Engineer: At the rim of this site sits the histidine on which the phosphocarrier protein HPr carries its phosphate. Our target is HPr from Eubacteriales, and our binder is a 94-residue helical minibinder.

Target sequence: MQETFEFVVSNPMGLHANIADQLARTASLYQSDFTLNYDGRTVNLKSVMGVISLGVPQKARLSIVVSGDDAKAGIAALTKKIQELAL

Starting binder: MRRRRRRRRRRRRRRRRRERRRRMREFLRRHARHLINFAESLVEEYREGGGDAAALAEVVTLLLEMIRLFREAGLDRAARRVLRILRAAIRRHQ

Predicted starting complex, target first:
């Protein structure tokens, strides 16, 4: 099962460490693989330092691919977290 | 002709890697204080969670990665501050 979700970062500081940590924690509750795509690069969303290494700025367009048996639940939880963080 | 294509692909990959390292260095420099505060919050959360050994291992792994990234970016002062935070966390675990 594969789900894809796209969004544009509105946070003035981009995907800084606290946001990266909360997204990674949310993704880690699920067995699915979470892949974050930015600027032709991919990282494991469950890796805080991996996400930080992308250097995602404000107004960046990102896509997230979730693959696994719990992918639907995973992407729903991630979407809700993104809304809560006002990304 | 195929040798030229391989060299062109290698040059593009090296240029992309240099550009990514440059972006990472600027990001780390701009946000060093936030990352250090984040390191402190990780240790505090570990302590509030009762000091579980598995939780400590996760914090240590992340802080060591952070130290490596700061050093690779030439931010030795920031790397030392994270190292101090890490050492304090290990001491309290004893």
């Amino acid at each position: 099962m594969q789900e894809t979700f796209e969004f544009v970062v509105s946070n003035p500081m981009g995907l800084h460490a606290n946001i990266a940590d909360q997204l990674a924690r949310t993704a880690s509750l699920y067995q699915s693989d979470f892949t974050l795509n930015y600027d032709g690069r991919t990282v494991n969303l469950k890796s805080v330092m991996g996400v930080i290494s992308l250097g995602v700025p404000q107004k960046a367009r990102l896509s997230i691919v979730v693959s696994g048996d719990d992918a639907k639940a995973g992407i729903a939880a991630l979407t809700k977290k993104i809304q809560e963080l006002a990304l | 002709m195929r040798r030229r294509r391989r060299r062109r692909r290698r040059r593009r990959r090296r240029r992309r890697r240099r550009e990514r390292r440059r972006r990472m260095r600027e990001f780390l420099r701009r946000h060093a204080r936030h990352l250090i505060n984040f390191a402190e919050s990780l240790v505090e959360e570990y302590r509030e969670g009762g000091g579980d050994a598995a939780a400590l291992a996760e914090v240590v792994t992340l802080l060591l990665e952070m130290i490596r990234l700061f050093r690779e970016a030439g931010l030795d002062r920031a790397a030392r501050r994270v190292l101090r935070i890490l050492r304090a966390a290990i001491r309290r675990h004893q």

Where do the two meet?

Analyst: Every structure and outcome here is computed, and none is measured. That histidine, target H16, lies in a loop beside a helical face. From the binder's first helix, M24 rests against target S53, F27 against I52, and F38 against A17, D21 and V48. From its second helix, L62, E65, M66 and L69 gather around target M49.

Engineer: How does F38L alter the way the binder recognises the target?

Analyst: Predicted recognition worsens. With leucine replacing the ring that covers target A17, D21 and V48, the mutant cannot be placed reliably on HPr. The starting design may need that broad side chain to settle, so F38 stays.

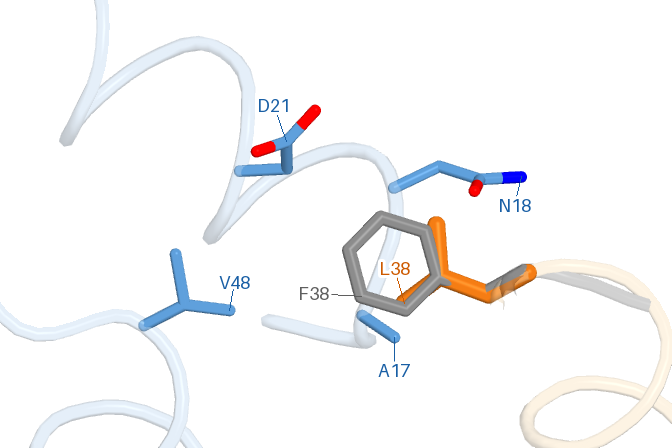
F38L, laid onto the earlier pose near target A17, D21 and V48, with the old side chain gray, the new one orange and target residues blue. The close-ups each come from a single predicted structure, whose polar contacts are dashed; a bond that most other predictions lack is treated as absent in the text.

Engineer: Would M24L+R92E make a stronger or a weaker candidate?

Analyst: Much stronger, the predictions suggest, and it becomes the best design so far. Binder L24 lies against target S53 as the methionine did, while F27 loses its contact with I52. Position 92, in the third helix, has no lasting target contact either way. Leucine may fit more firmly than flexible methionine, or glutamate may ease repulsion within this arginine-rich binder, but their effects cannot be separated.

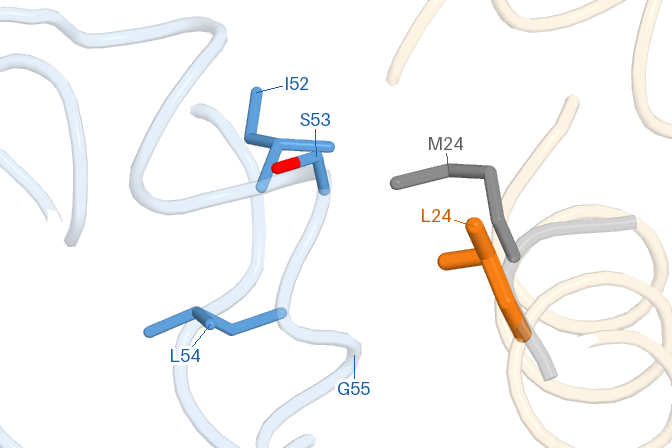
M24L beside target I52, S53, L54 and G55.

Engineer: With those two mutations in place, does F38L hurt binding?

Analyst: No, predicted binding is essentially unchanged. Leucine still meets target A17 and D21, although it no longer reaches V48. The improved background apparently tolerates a smaller hydrophobic residue here, so a mutation's cost can depend on the rest of the design. With nothing gained, F38 stays.

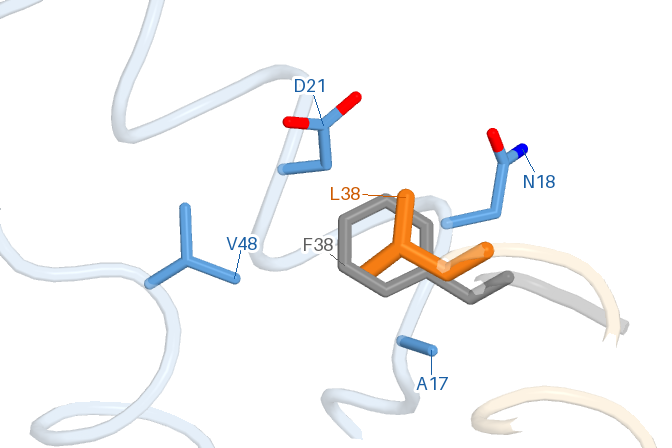
F38L beside target A17, N18, D21 and V48.

Engineer: What does R20F+L69I do to recognition?

Analyst: It becomes far worse in the prediction, and no dependable binding arrangement emerges. In the best design so far, first-helix R20 leans against target R41 despite their shared charge, and L69 touches M49 and S53. Phenylalanine removes a polar group, while isoleucine branches closer to the backbone and suits a helix less well. Either could be responsible, and neither is kept.

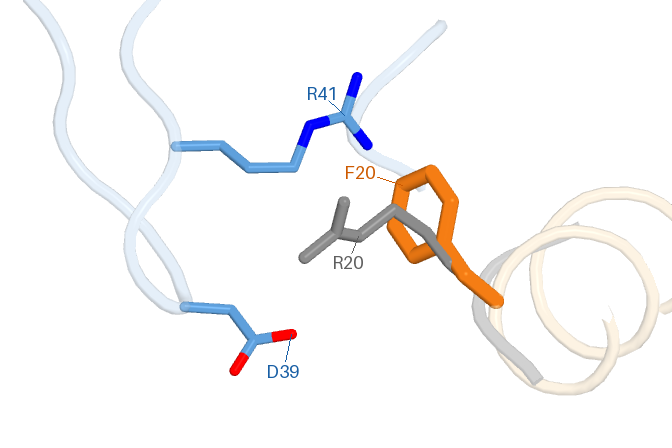
R20F, laid onto the earlier pose near target D39 and R41.

Engineer: Is F27H+L35M a stronger candidate or a weaker one?

Analyst: It is predicted to be much weaker and is dropped. Both positions are in the first helix and keep their partners: 27 sits against target G55, and 35 against I52. The contacts therefore don't explain the loss. A more polar ring or a more flexible chain might fit those surfaces less well.

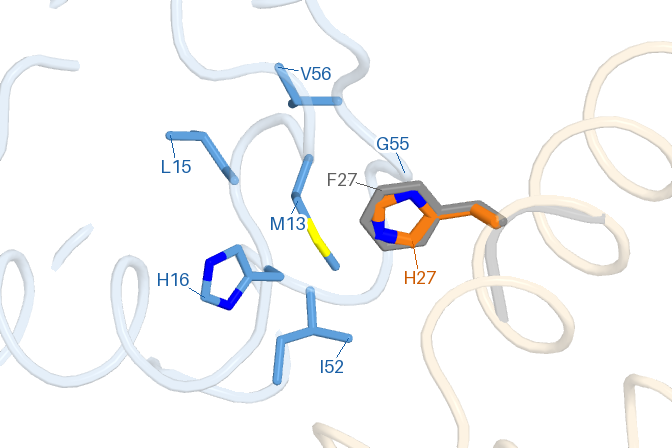
F27H among target M13, L15, H16, I52, G55 and V56.

Engineer: Does F38K+E65Y hurt binding?

Analyst: Yes, expected binding suffers badly, and the mutant finds no convincing placement. Lysine brings a charge where the ring covered target A17 and V48, which a possible pairing with D21 may not repay. Tyrosine adds bulk where binder E65 lay against M49. The blame cannot be divided, and both are discarded.

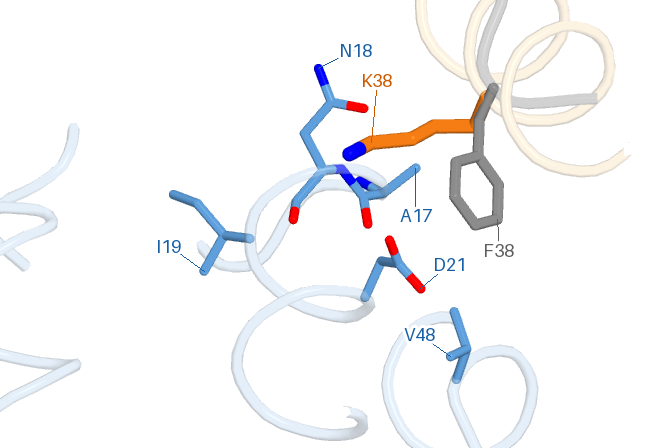
F38K, laid onto the earlier pose near target A17, N18, D21 and V48.

Engineer: How does F27T change recognition?

Analyst: Modelled recognition falls sharply. Threonine only grazes target G55, and binder L35 loses its contact with I52. Glycine has no side chain, so it leaves backbone exposed for a flat ring to lie against. Threonine is probably too short to cover it. This single mutation shows that position 27 matters, and the phenylalanine stays.

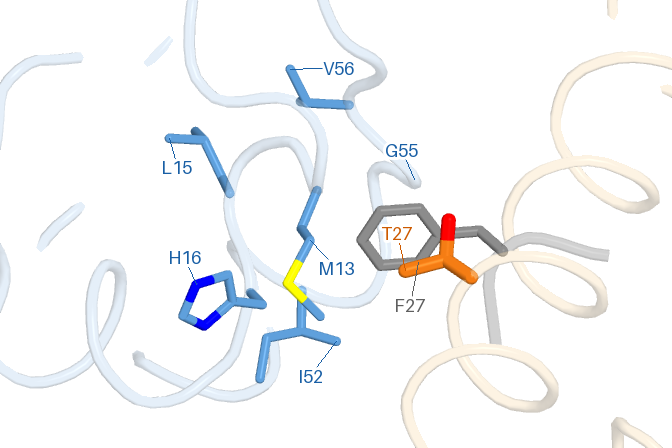
F27T among target M13, L15, H16, I52, G55 and V56.

Engineer: Would L24F+L28V be stronger or weaker?

Analyst: Far weaker, by prediction, so both leucines remain. Binder F24 still meets target S53, but a turn along the helix, V28 gives up the light touch that leucine had with I52. The ring may crowd the small serine, or valine may leave a gap and weaken the helix.

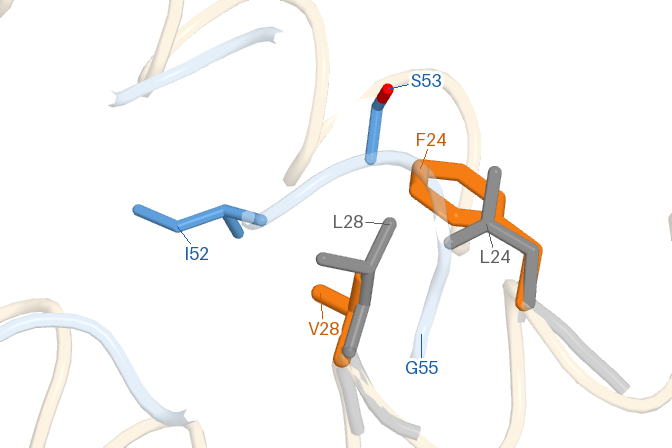
L24F+L28V beside target I52, S53 and G55.

Engineer: Does F27Y+A55I hurt binding?

Analyst: Yes, the computed binding worsens, and the pair is set aside. Tyrosine keeps the contact with target G55 and adds a hydrogen bond to the backbone of L15. Binder position 55, in the second helix, makes no steady contact before or after. The hydroxyl may lose more by leaving water than it regains, or isoleucine may disturb the binder itself. An added hydrogen bond does not guarantee improvement.

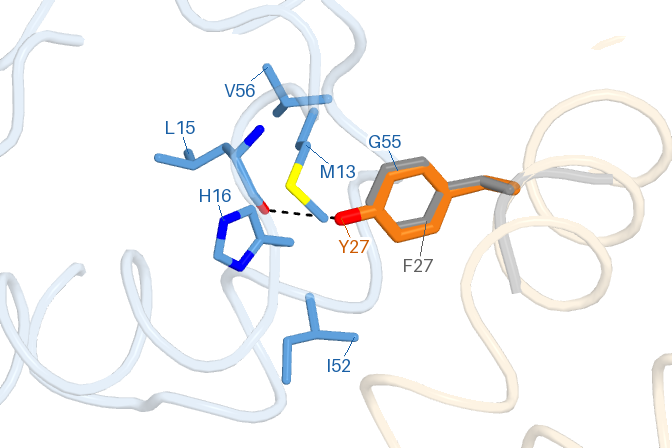
F27Y among target M13, L15, H16, I52, G55 and V56.

Engineer: How does R23K affect recognition?

Analyst: Predicted recognition is about the same. Binder R23, in the first helix, forms a salt bridge with target D39, whereas lysine holds no lasting contact. That bridge seems to contribute little here, perhaps because water competes for both charges. The arginine is retained.

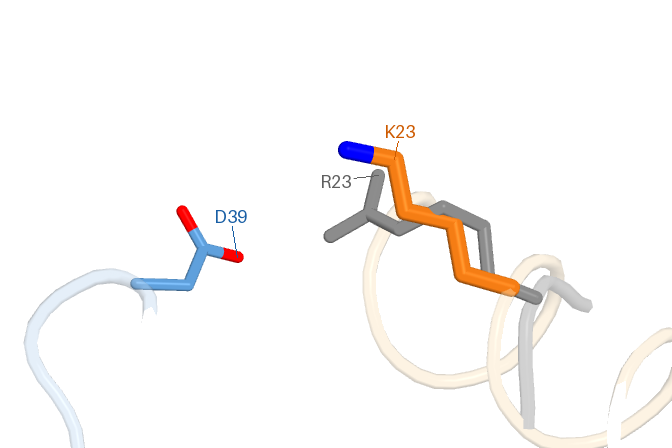
R23K near target D39.

Engineer: What sort of candidate is F38V+L69Q, stronger or weaker?

Analyst: A much weaker one in the predictions, with no trustworthy position on the target. Valine shrinks the side chain over target A17, D21 and V48, and glutamine puts a polar amide where leucine met M49 and S53. Weakening hydrophobic contacts from both helices at once may be too much. Neither mutation goes forward.

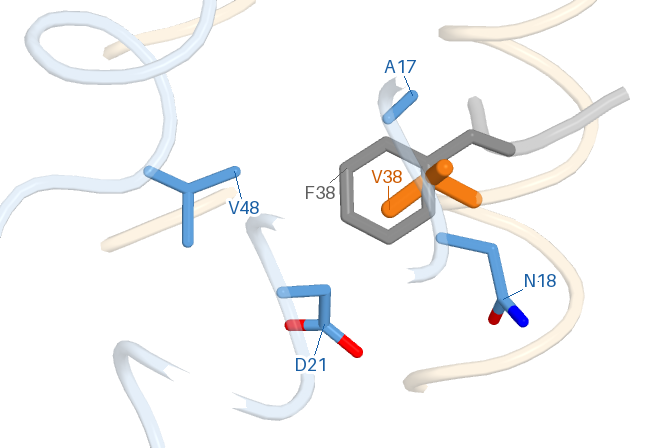
F38V near target A17, N18, D21 and V48.

Engineer: Does H34G hurt binding?

Analyst: No, it is predicted to help, and this mutant becomes the best design so far. Binder H34, in the first helix, leaned on target M13, while glycine just brushes A17. Glycine usually destabilises a helix, and the contacts offer no clear reason for the gain. Removing the ring may let this stretch settle more comfortably against the target.

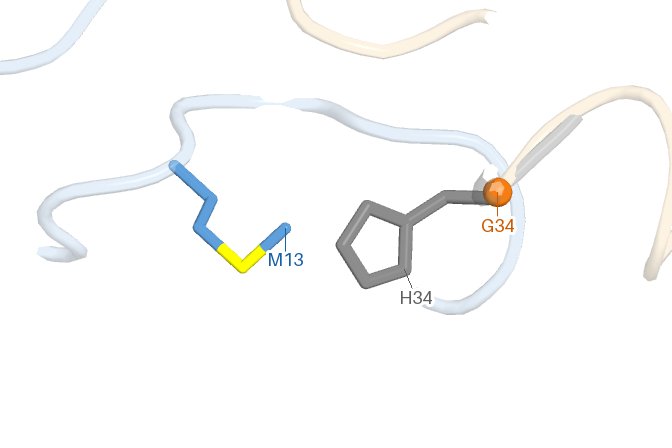
H34G near target M13.

Engineer: How does F27L+R30F alter recognition?

Analyst: It deteriorates greatly in the prediction, and the binder's placement becomes uncertain. Leucine removes the flat ring from target G55, and phenylalanine replaces a first-helix arginine that had no stable target contact. The loss fits a need for a ring at 27, though R30F could contribute. Both are rejected.

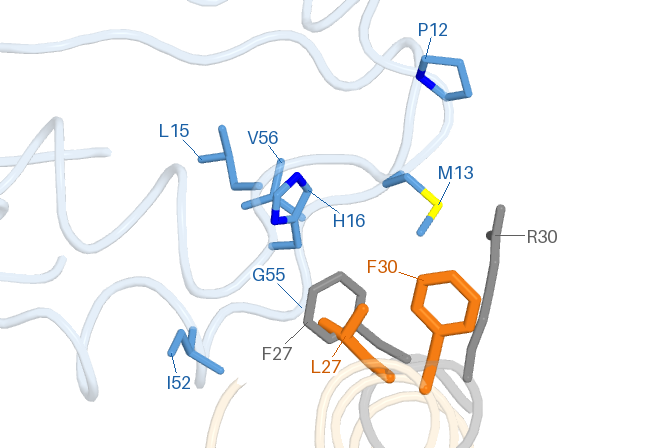
F27L+R30F near target M13, L15, H16, I52 and G55.

Engineer: Would R2L make a stronger or a weaker candidate?

Analyst: Neither, as the two are predicted to be roughly equivalent. Binder position 2 lies at the start of the first helix, away from the target, and neither side chain engages HPr. R2 stays.

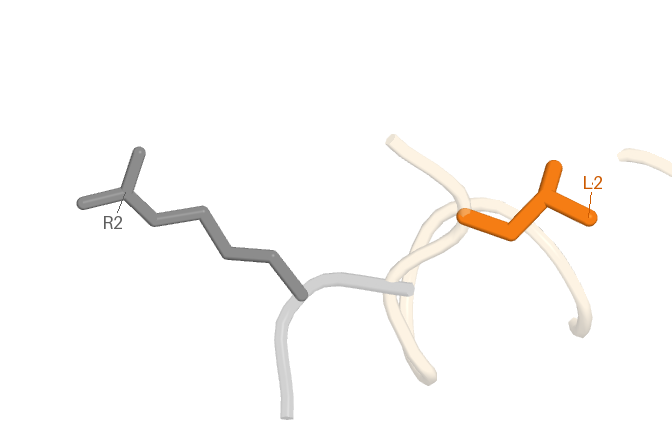
R2L, with the old binder laid onto the new pose and no target residue close enough to draw.

Engineer: Does R16E+L69F hurt binding?

Analyst: Yes, modelled binding is far worse, and the binder shifts on the target. First-helix E16 loses arginine's faint contact with target D39, and F69 meets M49 where leucine was touching S53. Binder F27 picks up I52 and S53, and F38 picks up N18, but R20 leaves R41 and R23 loses its bridge to D39. Glutamate may be repelled by D39, or the larger ring may lever the binder aside. The pair is dropped.

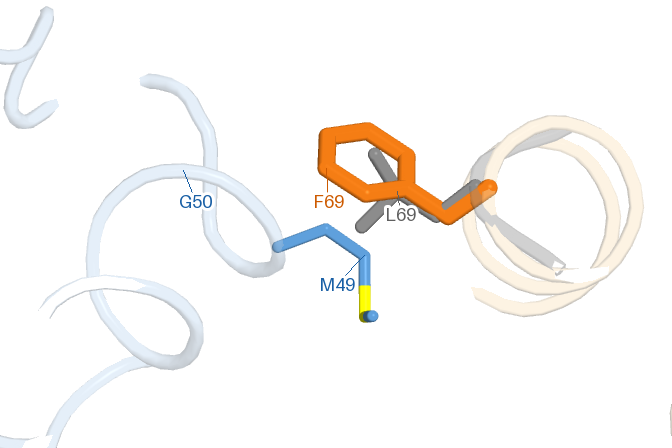
L69F near target M49 and G50, with the old binder laid onto the new pose.

Engineer: What happens to recognition with L28Y?

Analyst: It is expected to worsen. Tyrosine trades a slight contact with target I52 for a hydrogen bond to the backbone of S53. Binder R23 gains contact with Y38 and hydrogen bonds to the backbone of L54 and G55, but L24 comes away from S53. The bulky ring may displace its neighbour, costing more than the new bonds return, so L28 stays.

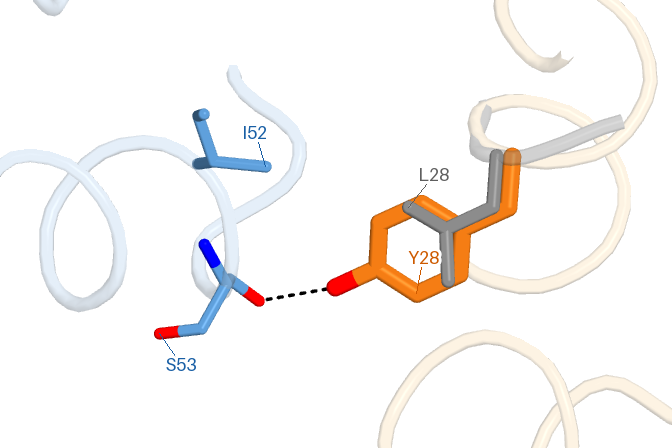
L28Y beside target I52 and S53.

Engineer: Is the E45K mutant stronger or weaker?

Analyst: It comes out about equal in the prediction. Binder E45, late in the first helix, has a salt bridge to target R25, and lysine puts a like charge there instead. Meanwhile, binder R20 gains a hydrogen bond to the backbone of D39. That may compensate, or the bridge may be worth little. E45 is kept.

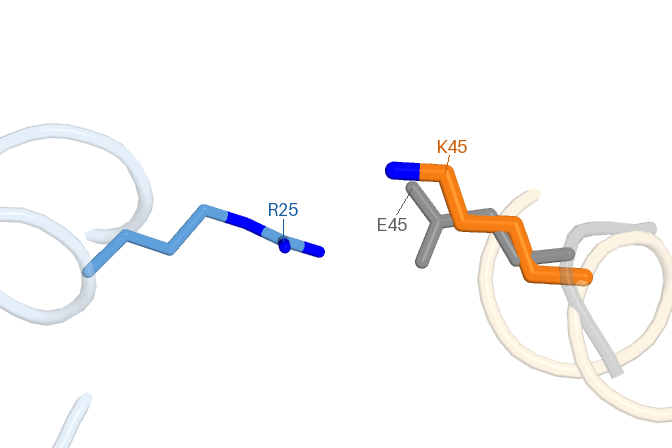
E45K near target R25.

Engineer: Does R20H+L42E hurt binding?

Analyst: No, predicted binding improves, and both mutations are kept. Binder R20 had a salt bridge with target D39 but sat against the positive R41. Histidine gives up the bridge, hydrogen-bonds to R41 and nestles against R41 and L54. Further along the first helix, L42 had no steady contact, whereas glutamate pairs with target R25, despite lying near the negative D21. Both plausibly suit the target's arginines better, but neither can be credited alone.

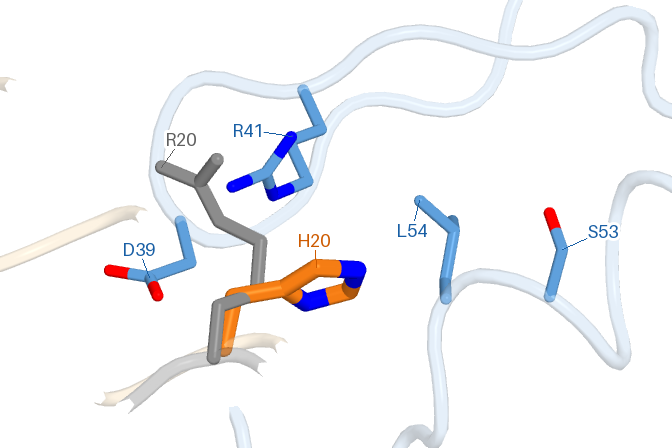
R20H among target D39, R41, S53 and L54.

Engineer: Which design is best overall?

Analyst: The one carrying R20H+M24L+H34G+L42E+R92E, which has a confidently modelled interface and is predicted to bind far better than the start.

Final binder: MRRRRRRRRRRRRRRRRREHRRRLREFLRRHARGLINFAESEVEEYREGGGDAAALAEVVTLLLEMIRLFREAGLDRAARRVLRILRAAIREHQ

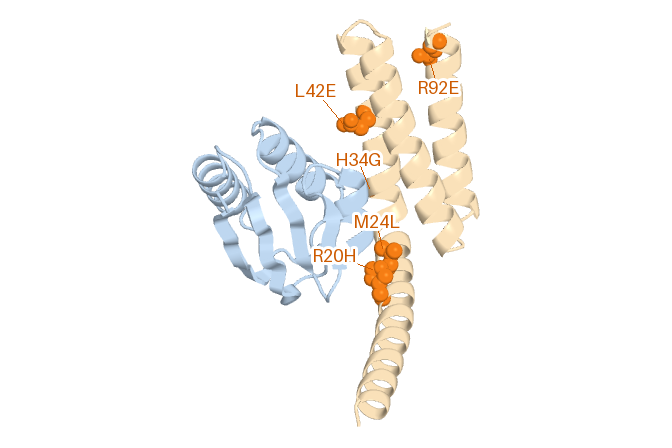
The whole final complex, with the target pale blue, the binder pale orange and side chains that differ from the start as orange spheres.

Engineer: So what does this target want from a binder?

Analyst: The predictions favor a largely hydrophobic centre, with binder F27 over target G55, L24 against S53, L35 against I52, and F38 across A17, D21 and V48. Leucine can serve at 38, but only in a supportive background. From the second helix, E65 and M66 flank target M49, and L69 meets S53.

Around that centre they favor glycine over histidine at binder 34 and, as a pair, histidine at 20 facing target R41 and glutamate at 42 facing R25. Binder H31 lies against target M13 and H16, though its contribution is untested. The salt bridges from binder R23 and E45 each appear dispensable.

They argue against a small polar residue at binder 27 and a bulky ring at 28. Every mutant replacing F27 or L69 fares worse, although most carry a second mutation, so those two are best left alone. New hydrogen bonds seem a poor bargain when they disturb the close fit along target I52, S53 and G55.